The target is a redoxin domain-containing protein from Actinomycetes.

Target sequence: MLTTGETPRQVPLTEHTGRQVTLGGPAARPVLAVFVPFAFSPVCSDELSRLNTVLPELTAAADVVAVSCDPVASLRAWADHDGLGFPLLSDFWPHGAAAQTYGVFDPEQGHARRASVLLDTEGVIRWTTLSPAGKGRDPQLYLAAVGRLVGG

Starting binder sequence: SKSKEVVKYLLKVAKETKDFAVAIQALDLALAIAFYENPGFLEYQVGNIKELQKKYKGKDESLIRSQLEKIKYFSKFASPEVREKIEKILEKIE

Predicted complex (target, then binder):
Amino acid sequence: MLTTGETPRQVPLTEHTGRQVTLGGPAARPVLAVFVPFAFSPVCSDELSRLNTVLPELTAAADVVAVSCDPVASLRAWADHDGLGFPLLSDFWPHGAAAQTYGVFDPEQGHARRASVLLDTEGVIRWTTLSPAGKGRDPQLYLAAVGRLVGG
Amino acid sequence: SKSKEVVKYLLKVAKETKDFAVAIQALDLALAIAFYENPGFLEYQVGNIKELQKKYKGKDESLIRSQLEKIKYFSKFASPEVREKIEKILEKIE
Repeated sequence: MLTTGETPRQVPLTEHTGRQVTLGGPAARPVLAVFVPFAFSPVCSDELSRLNTVLPELTAAADVVAVSCDPVASLRAWADHDGLGFPLLSDFWPHGAAAQTYGVFDPEQGHARRASVLLDTEGVIRWTTLSPAGKGRDPQLYLAAVGRLVGG
Repeated sequence: SKSKEVVKYLLKVAKETKDFAVAIQALDLALAIAFYENPGFLEYQVGNIKELQKKYKGKDESLIRSQLEKIKYFSKFASPEVREKIEKILEKIE
């Protein structure tokens, strides 16, 4: 997994809406990238629903995206089903390219690990977290990390 | 009914396309739509993935593994009978 102070390569991805976007590189705002194993997983759905509840506070200071190795259409279905209010980025093709770039791809499972990274406006990693399988990430950690970044 | 029509179309796309990634994408979405109304779809989906694996031998093992892992994961939310059947089928694959 990449660490604080590293600058990941820019990775072109497709948003669940079909829009082309780039993860990493210079940006107008910090980016919180939440890697998830796969769409419709109950643990992932609970995590992203909890993230949805703090989204206004987070998006006051940073852009929030989730990233998984699922196809665009599956991510769109998931966002509609769960009412997710932030972009879901498809890392489906080349399979796991973004997850591999960030060192969070699990080759035995064929999907991303439960990792989150906070990128500053220069695309530099300022904070990371990695959760074990089956444990959801606490969105209060995101609020704290974003607050430290923009406050300093 | 609209869900059943979409699933039928996606299964047709997966069968007829010559693009491995398009086939996987069609099957992935078909599973996501069909599972909640018909957990028995999991067994049918294992067969679909095995056919793609045979047809596209040597292509993108990570895509195949991801799809089989999703089937295994979704089986945890099916009846005990369906879950045990899926686990036995998946053991025979690898």

Every structure and binding outcome here is a computer prediction, not a measurement.

## Variant 1

Problem: On binder helix 2, D28 touches target P71 and hydrogen-bonds to target S74, close to the like-charged target D70. Binder A21 and F35 make no steady contact, and the binder's loop residue D60 touches target W93. Which word fits the predicted binding of A21Q+D28L+F35L+D60N: stronger or weaker?

Solution: Weaker, by far, and no reliable complex emerges. Losing the hydrogen bond may outweigh relief from charge repulsion, but any of the four mutations could be responsible. The starting design remains the incumbent, the best so far.

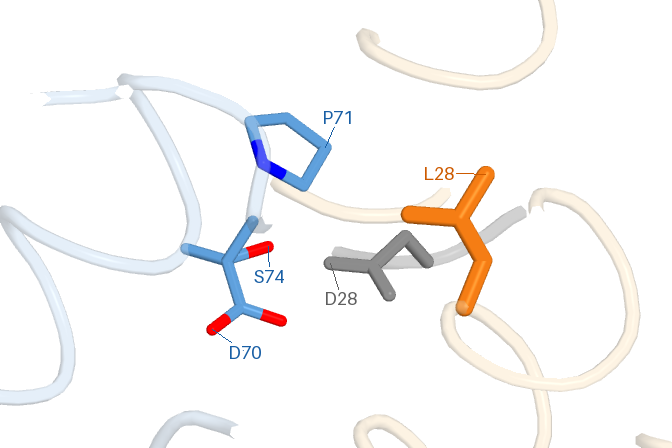
Binder D28L near target D70, P71 and S74, with the old side chain gray, the new one orange and target residues blue. Here and below, any dashes link polar atoms that lie close in one sampled model; some don't hold up in repeat predictions, and the text doesn't count them.

## Variant 2

Problem: Binder A32, on helix 2, rests against target F40. Assume A32V is introduced. Is binding predicted to drop?

Solution: No, it is predicted to rise. Valine meets the same ring, and its extra methyl groups probably fill the hydrophobic space more snugly. A32V is carried forward.

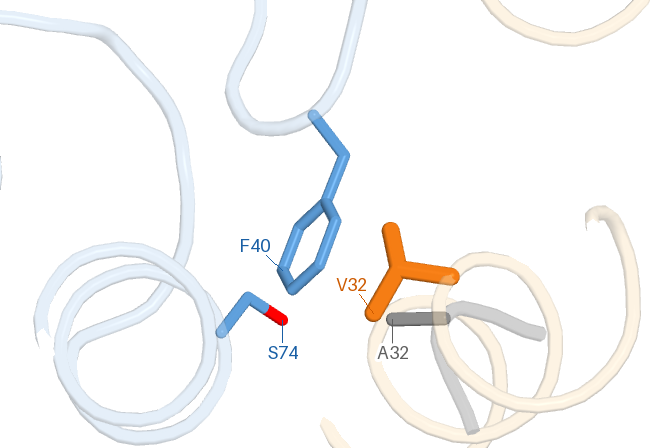
Binder A32V with target F40 and S74.

## Variant 3

Problem: On binder helix 2, A21 grazes target F92 and L29 lies against target A73. Can A21M+L29V out-bind the incumbent in the prediction?

Solution: No, it falls far short, with no dependable placement on the target. Methionine may crowd the interface, or the shorter valine may fail to reach target A73.

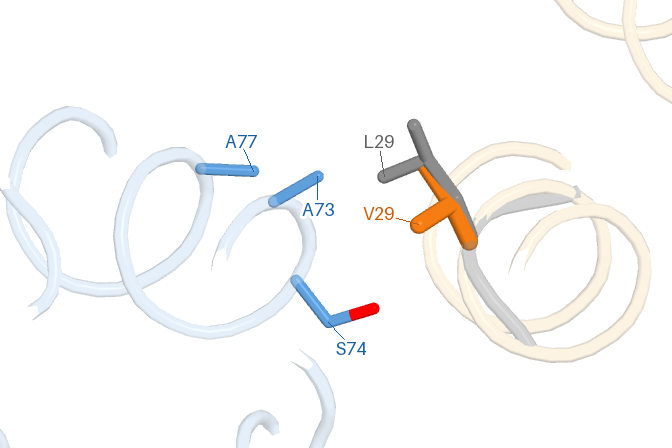
Binder L29V, overlaid on the earlier design's pose, with target A73, S74 and A77.

## Variant 4

Problem: Binder Y36, on helix 2, touches target F40, and binder S66, on helix 4, touches target G110. Each also hydrogen-bonds to its partner's backbone. Is predicted binding stronger or weaker with Y36L+S66M?

Solution: Stronger, and both mutations are kept. Binder L36 contacts target F40 and H81. Binder M66 nestles among target F38, C69, D70, H95, G110 and H111, and forms a backbone-to-backbone hydrogen bond with target Q109. Elsewhere, binder A21, F35 and S62 gain contacts with target W93, F40 and F105, respectively. The long, flexible methionine seems to fill a pocket that serine cannot, though leucine may share the credit.

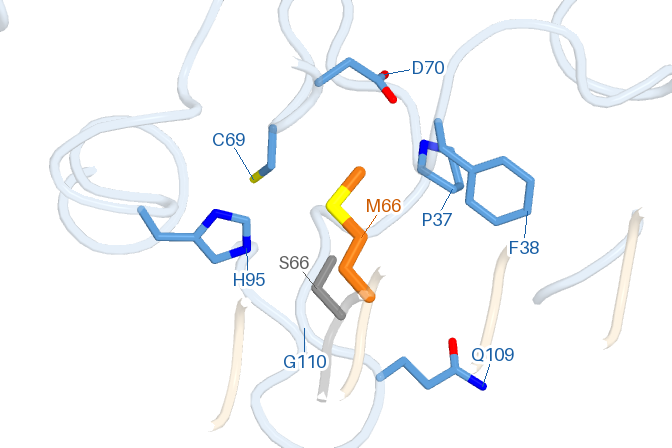
Binder S66M with target F38, C69, D70, H95, Q109 and G110.

## Variant 5

Problem: Binder F35, on helix 2, now leans on target F40. Suppose we make F35Y. Is binding predicted to drop?

Solution: Yes, sharply. Tyrosine still touches target F40, while binder F74 loses target S41. The added hydroxyl may be costly to bury, but the contacts do not explain so large a loss.

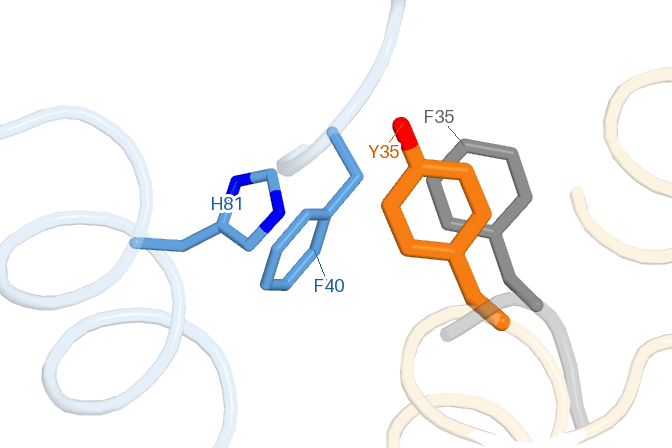
Binder F35Y with target F40 and H81.

## Variant 6

Problem: Binder L63, on helix 4, sits against target F92, W93 and H95. Can we expect L63W to out-bind the incumbent?

Solution: No, it falls far short. Tryptophan retains only target H95, and target W93 now meets binder F20 instead of binder A21. The double ring is probably too bulky for the space leucine occupies.

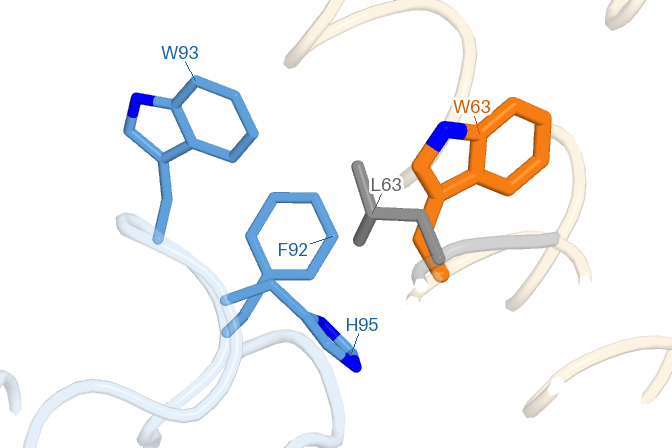
Binder L63W with target F92, W93 and H95.

## Variant 7

Problem: Binder Q25, on helix 2, touches target P71 and F92. On binder helix 4, L63 meets target F92, W93 and H95, E69 meets target Q109, and K70 touches target F38 while forming a salt bridge with target D70. Pick the word for the predicted binding of Q25E+L63P+E69Q+K70R: stronger or weaker?

Solution: Stronger, and all four mutations join the incumbent. Binder E25 keeps the same partners, while P63 keeps target W93 and H95. Binder Q69 adds a hydrogen bond to target Q109 and a contact with target H111. Binder R70 preserves lysine's interactions and adds a hydrogen bond to the target A39 backbone. Binder F20 gains target W93, though binder F74 loses target F38 and S41. The new hydrogen bonds plausibly help, but no mutation's contribution is isolated.

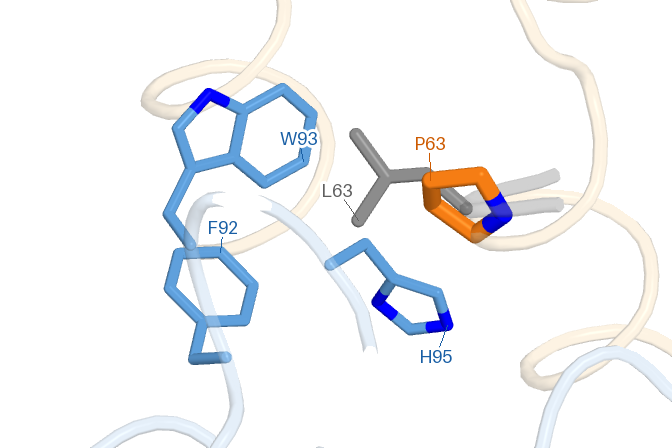
Binder L63P with target F92, W93 and H95.

## Variant 8

Problem: Binder F20, on helix 2, touches target W93, and binder S62, on helix 4, touches target F105. Assume F20E+S62Y is introduced. Does predicted binding drop?

Solution: Yes, steeply, and the binder finds no convincing position. A carboxylate is probably a poor substitute for a phenyl ring beside tryptophan, although tyrosine's bulk could also contribute.

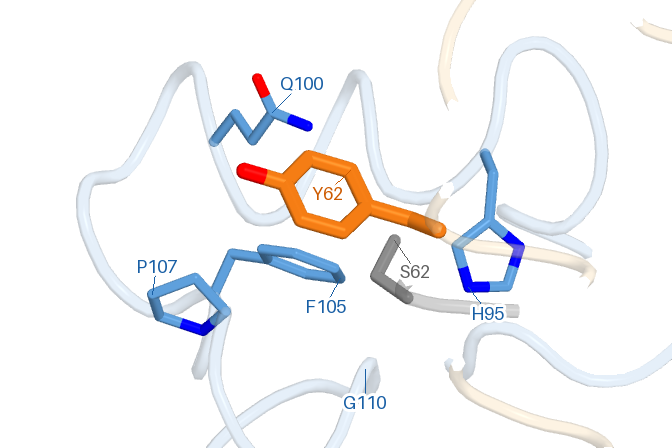
Binder S62Y with target H95, Q100, F105, P107 and G110.

## Variant 9

Problem: Binder M66 occupies the pocket that includes target F38, C69 and H95. Can the reversion M66S out-bind the incumbent in the prediction?

Solution: No, it falls far behind and yields no trustworthy complex. This single mutation shows how heavily the incumbent depends on methionine here, most likely because a small, polar serine leaves the pocket empty.

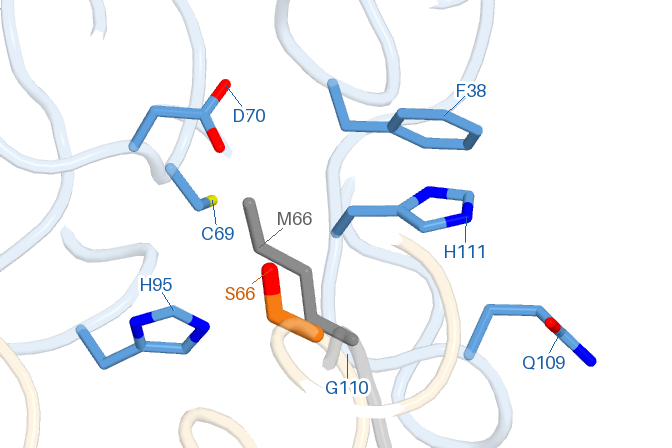
Binder M66S with target F38, C69, D70, H95, Q109, G110 and H111.

## Variant 10

Problem: Binder F20 and I24, a turn apart on helix 2, touch target W93 and F92, respectively. Which describes the computed binding of F20E+I24F: stronger or weaker?

Solution: Much weaker, with the bound arrangement left uncertain. Charge beside one target ring and extra bulk beside the other could both hurt, and this variant cannot separate them.

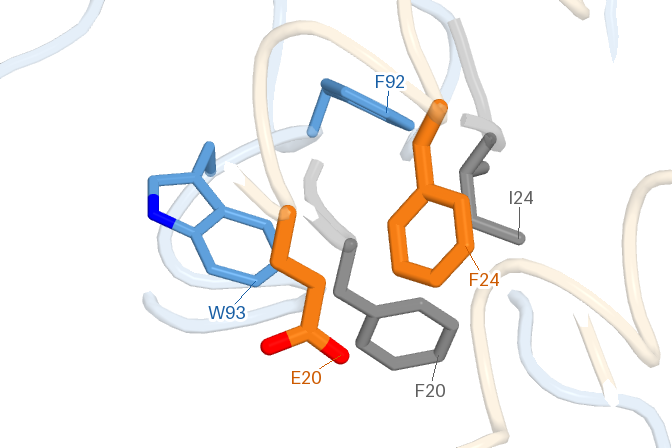
Binder F20E+I24F with target F92 and W93.

## Variant 11

Problem: Binder R70 touches target F38, hydrogen-bonds to the target A39 backbone and pairs with target D70. If R70E is introduced, is binding predicted to fall?

Solution: Yes, a long way, and no reliable complex is found. Lysine and arginine both form the salt bridge, whereas glutamate would face a like charge. Repulsion, together with the lost hydrogen-bond donor, is the likely cause.

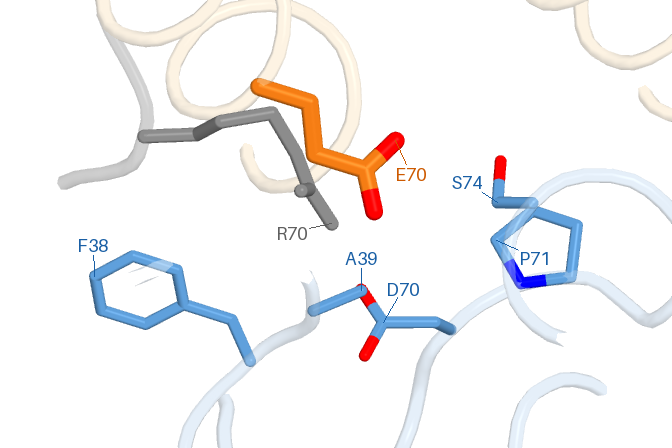
Binder R70E with target F38, A39, D70, P71 and S74.

## Variant 12

Problem: Binder F20 touches target W93. On binder helix 4, R65 touches target E108 and hydrogen-bonds to the target P107 backbone, Y73 meets target F38 and S41, and F74 meets target F40. Can F20A+R65Y+Y73F+F74L beat the incumbent's predicted binding?

Solution: No, it falls far short and cannot be placed with confidence. Trimming three aromatic side chains and removing arginine's hydrogen bond may weaken several patches at once, though the individual costs are unknown.

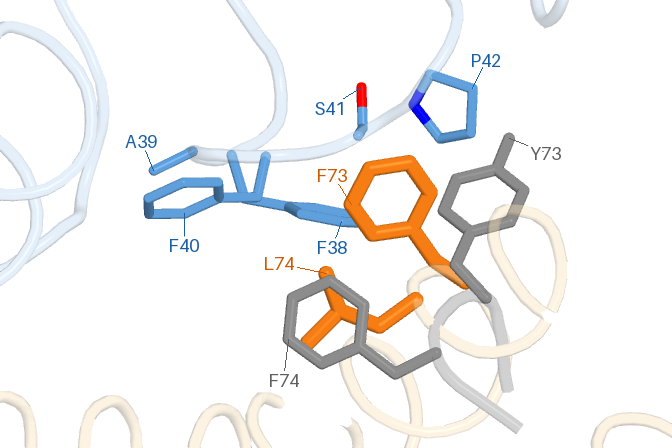
Binder Y73F+F74L, overlaid on the earlier design's pose, with target F38, A39, F40, S41 and P42.

## Variant 13

Problem: Binder V32 and F35 both touch target F40, binder P63 meets target W93 and H95, and binder Q69 hydrogen-bonds to target Q109 and touches target H111. Is V32L+F35M+P63T+Q69L predicted to be a stronger or a weaker binder?

Solution: Far weaker, with no clear binding arrangement. Leucine cannot reproduce glutamine's side-chain hydrogen bond, and the other mutations may disturb the fit around the target's rings. No single culprit can be named.

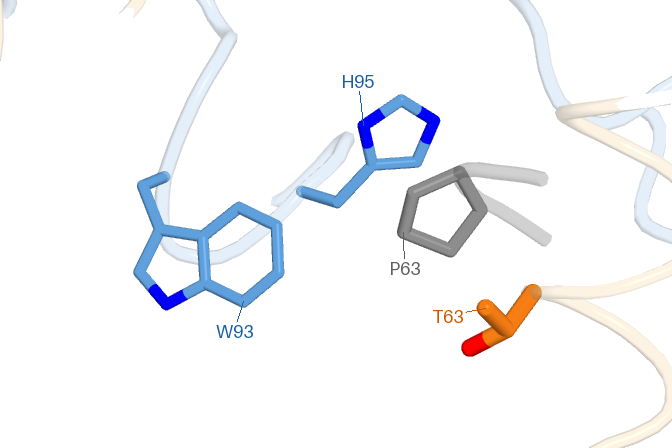
Binder P63T, overlaid on the earlier design's pose, with target W93 and H95.

## Variant 14

Problem: Return to binder I24, which rests on target F92. Assume I24F is introduced alone. Is binding expected to drop?

Solution: Yes, greatly. Phenylalanine still touches target F92, but binder Q69 loses target H111 and binder R70 loses its hydrogen bond to target A39. A larger side chain on helix 2 may shift the binder enough to loosen helix 4.

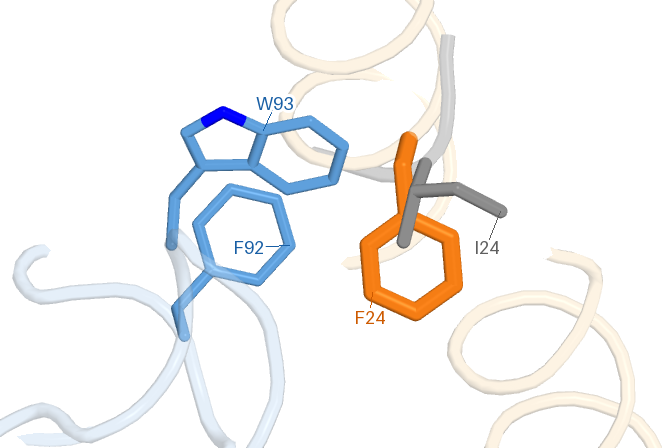
Binder I24F with target F92 and W93.

## Variant 15

Problem: Binder Y73, on helix 4, spans target F38 and S41. Can Y73T out-bind the incumbent when modelled?

Solution: No, it trails by a wide margin. Threonine keeps only target F38. Binder L36 also loses target H81, and binder Q69 loses its hydrogen bond to target Q109. A short, branched side chain probably cannot support this target loop as a broad ring does.

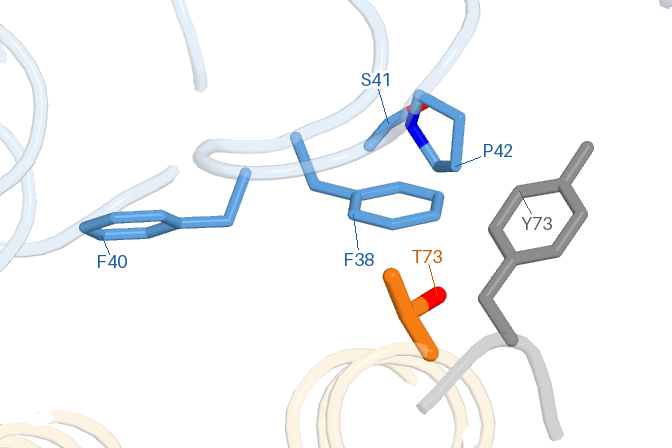
Binder Y73T with target F38, F40, S41 and P42.

## Variant 16

Problem: Binder S62 lies against target F105. Choose the word for predicted binding with S62Y alone: stronger or weaker?

Solution: Weaker. Tyrosine reaches target P107 as well as F105, and binder F74 gains target F38, but binder R70 loses its hydrogen bond to target A39. The added contacts apparently come at the expense of fit elsewhere. The loss is smaller than with F20E+S62Y, suggesting that F20E adds to the damage in that pair.

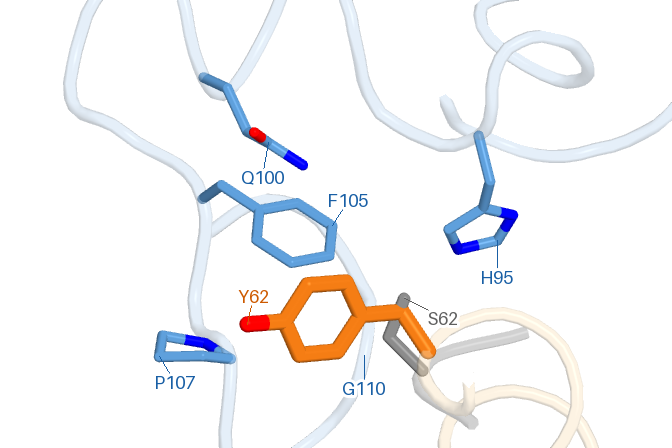
Binder S62Y with target H95, Q100, F105, P107 and G110.

## Variant 17

Problem: Binder A21, on helix 2, touches target W93. Suppose A21V is introduced. Is binding predicted to drop?

Solution: Yes, by a lot. Valine touches both target F92 and W93, while binder S62 loses target F105. There may be room here for little more than a methyl group, so that valine nudges the binder out of position.

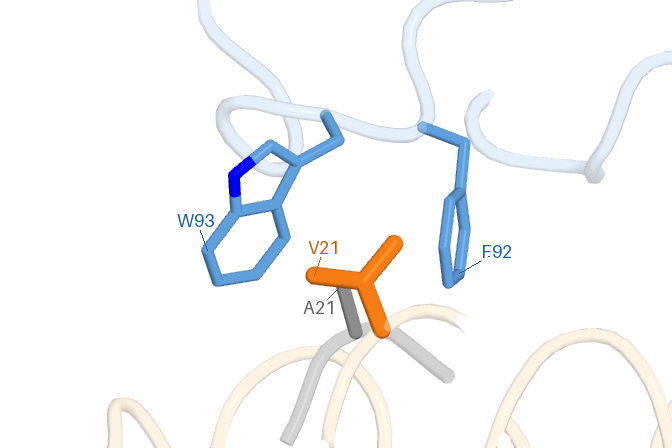
Binder A21V with target F92 and W93.

## Variant 18

Problem: Binder V32 presses against target F40. Can the reversion V32A surpass the incumbent in predicted binding?

Solution: No, it falls far short, and no dependable complex emerges. Valine beats alanine here just as in the starting design, which supports the idea that its extra volume improves packing against target F40.

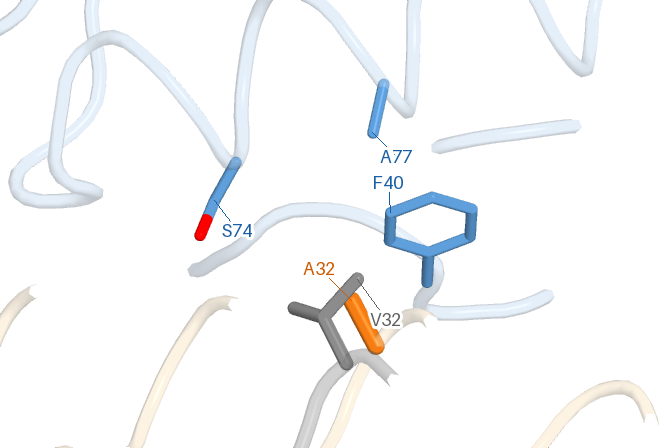
Binder V32A with target F40, S74 and A77.

## What this target wants

The best design overall is variant 7, which carries Q25E+A32V+Y36L+L63P+S66M+E69Q+K70R. It is predicted to bind far better than the starting design, and its interface is modelled with confidence.

Final binder sequence: SKSKEVVKYLLKVAKETKDFAVAIEALDLALVIAFLENPGFLEYQVGNIKELQKKYKGKDESPIRMQLQRIKYFSKFASPEVREKIEKILEKIE

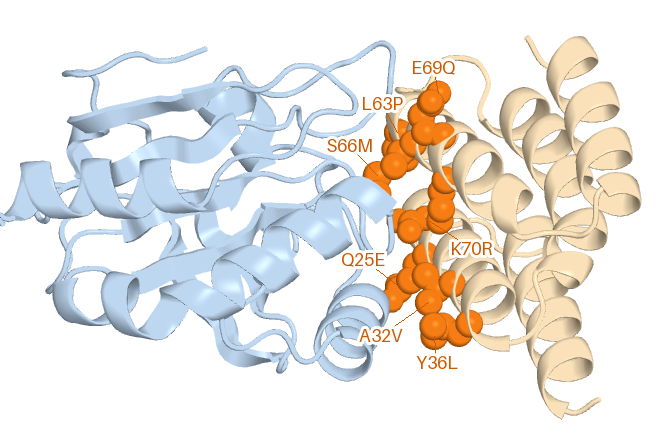
The final complex, with the target pale blue, the binder pale orange and side chains that differ from the start as orange spheres.

The predictions favor a binder whose helices 2 and 4 fit closely around the target's aromatic loop residues. The clearest preferences are methionine at binder position 66, in the pocket by target F38, C69 and H95, and valine at binder position 32, against target F40. Binder position 70 is best served by a positive charge facing target D70, and position 73 by a tyrosine that reaches target F38 and S41. Phenylalanine is preferred to tyrosine at binder position 35.

Near target F92, W93, H95 and F105, the predictions favor modest side chains: alanine at binder position 21, isoleucine at 24, serine at 62, and proline or leucine at 63. Binder F20, L36 and the hydrogen-bonding Q69 also look useful, although the evidence for them comes only from combined mutations.

The predictions argue against a negative charge at binder position 70, and probably at 20, against shrinking 32, 66 or 73, and against adding bulk at 21, 24, 62 or 63. Touching more of the target is not enough, since a side chain that gains a neighbor can still cost the binder a better fit elsewhere.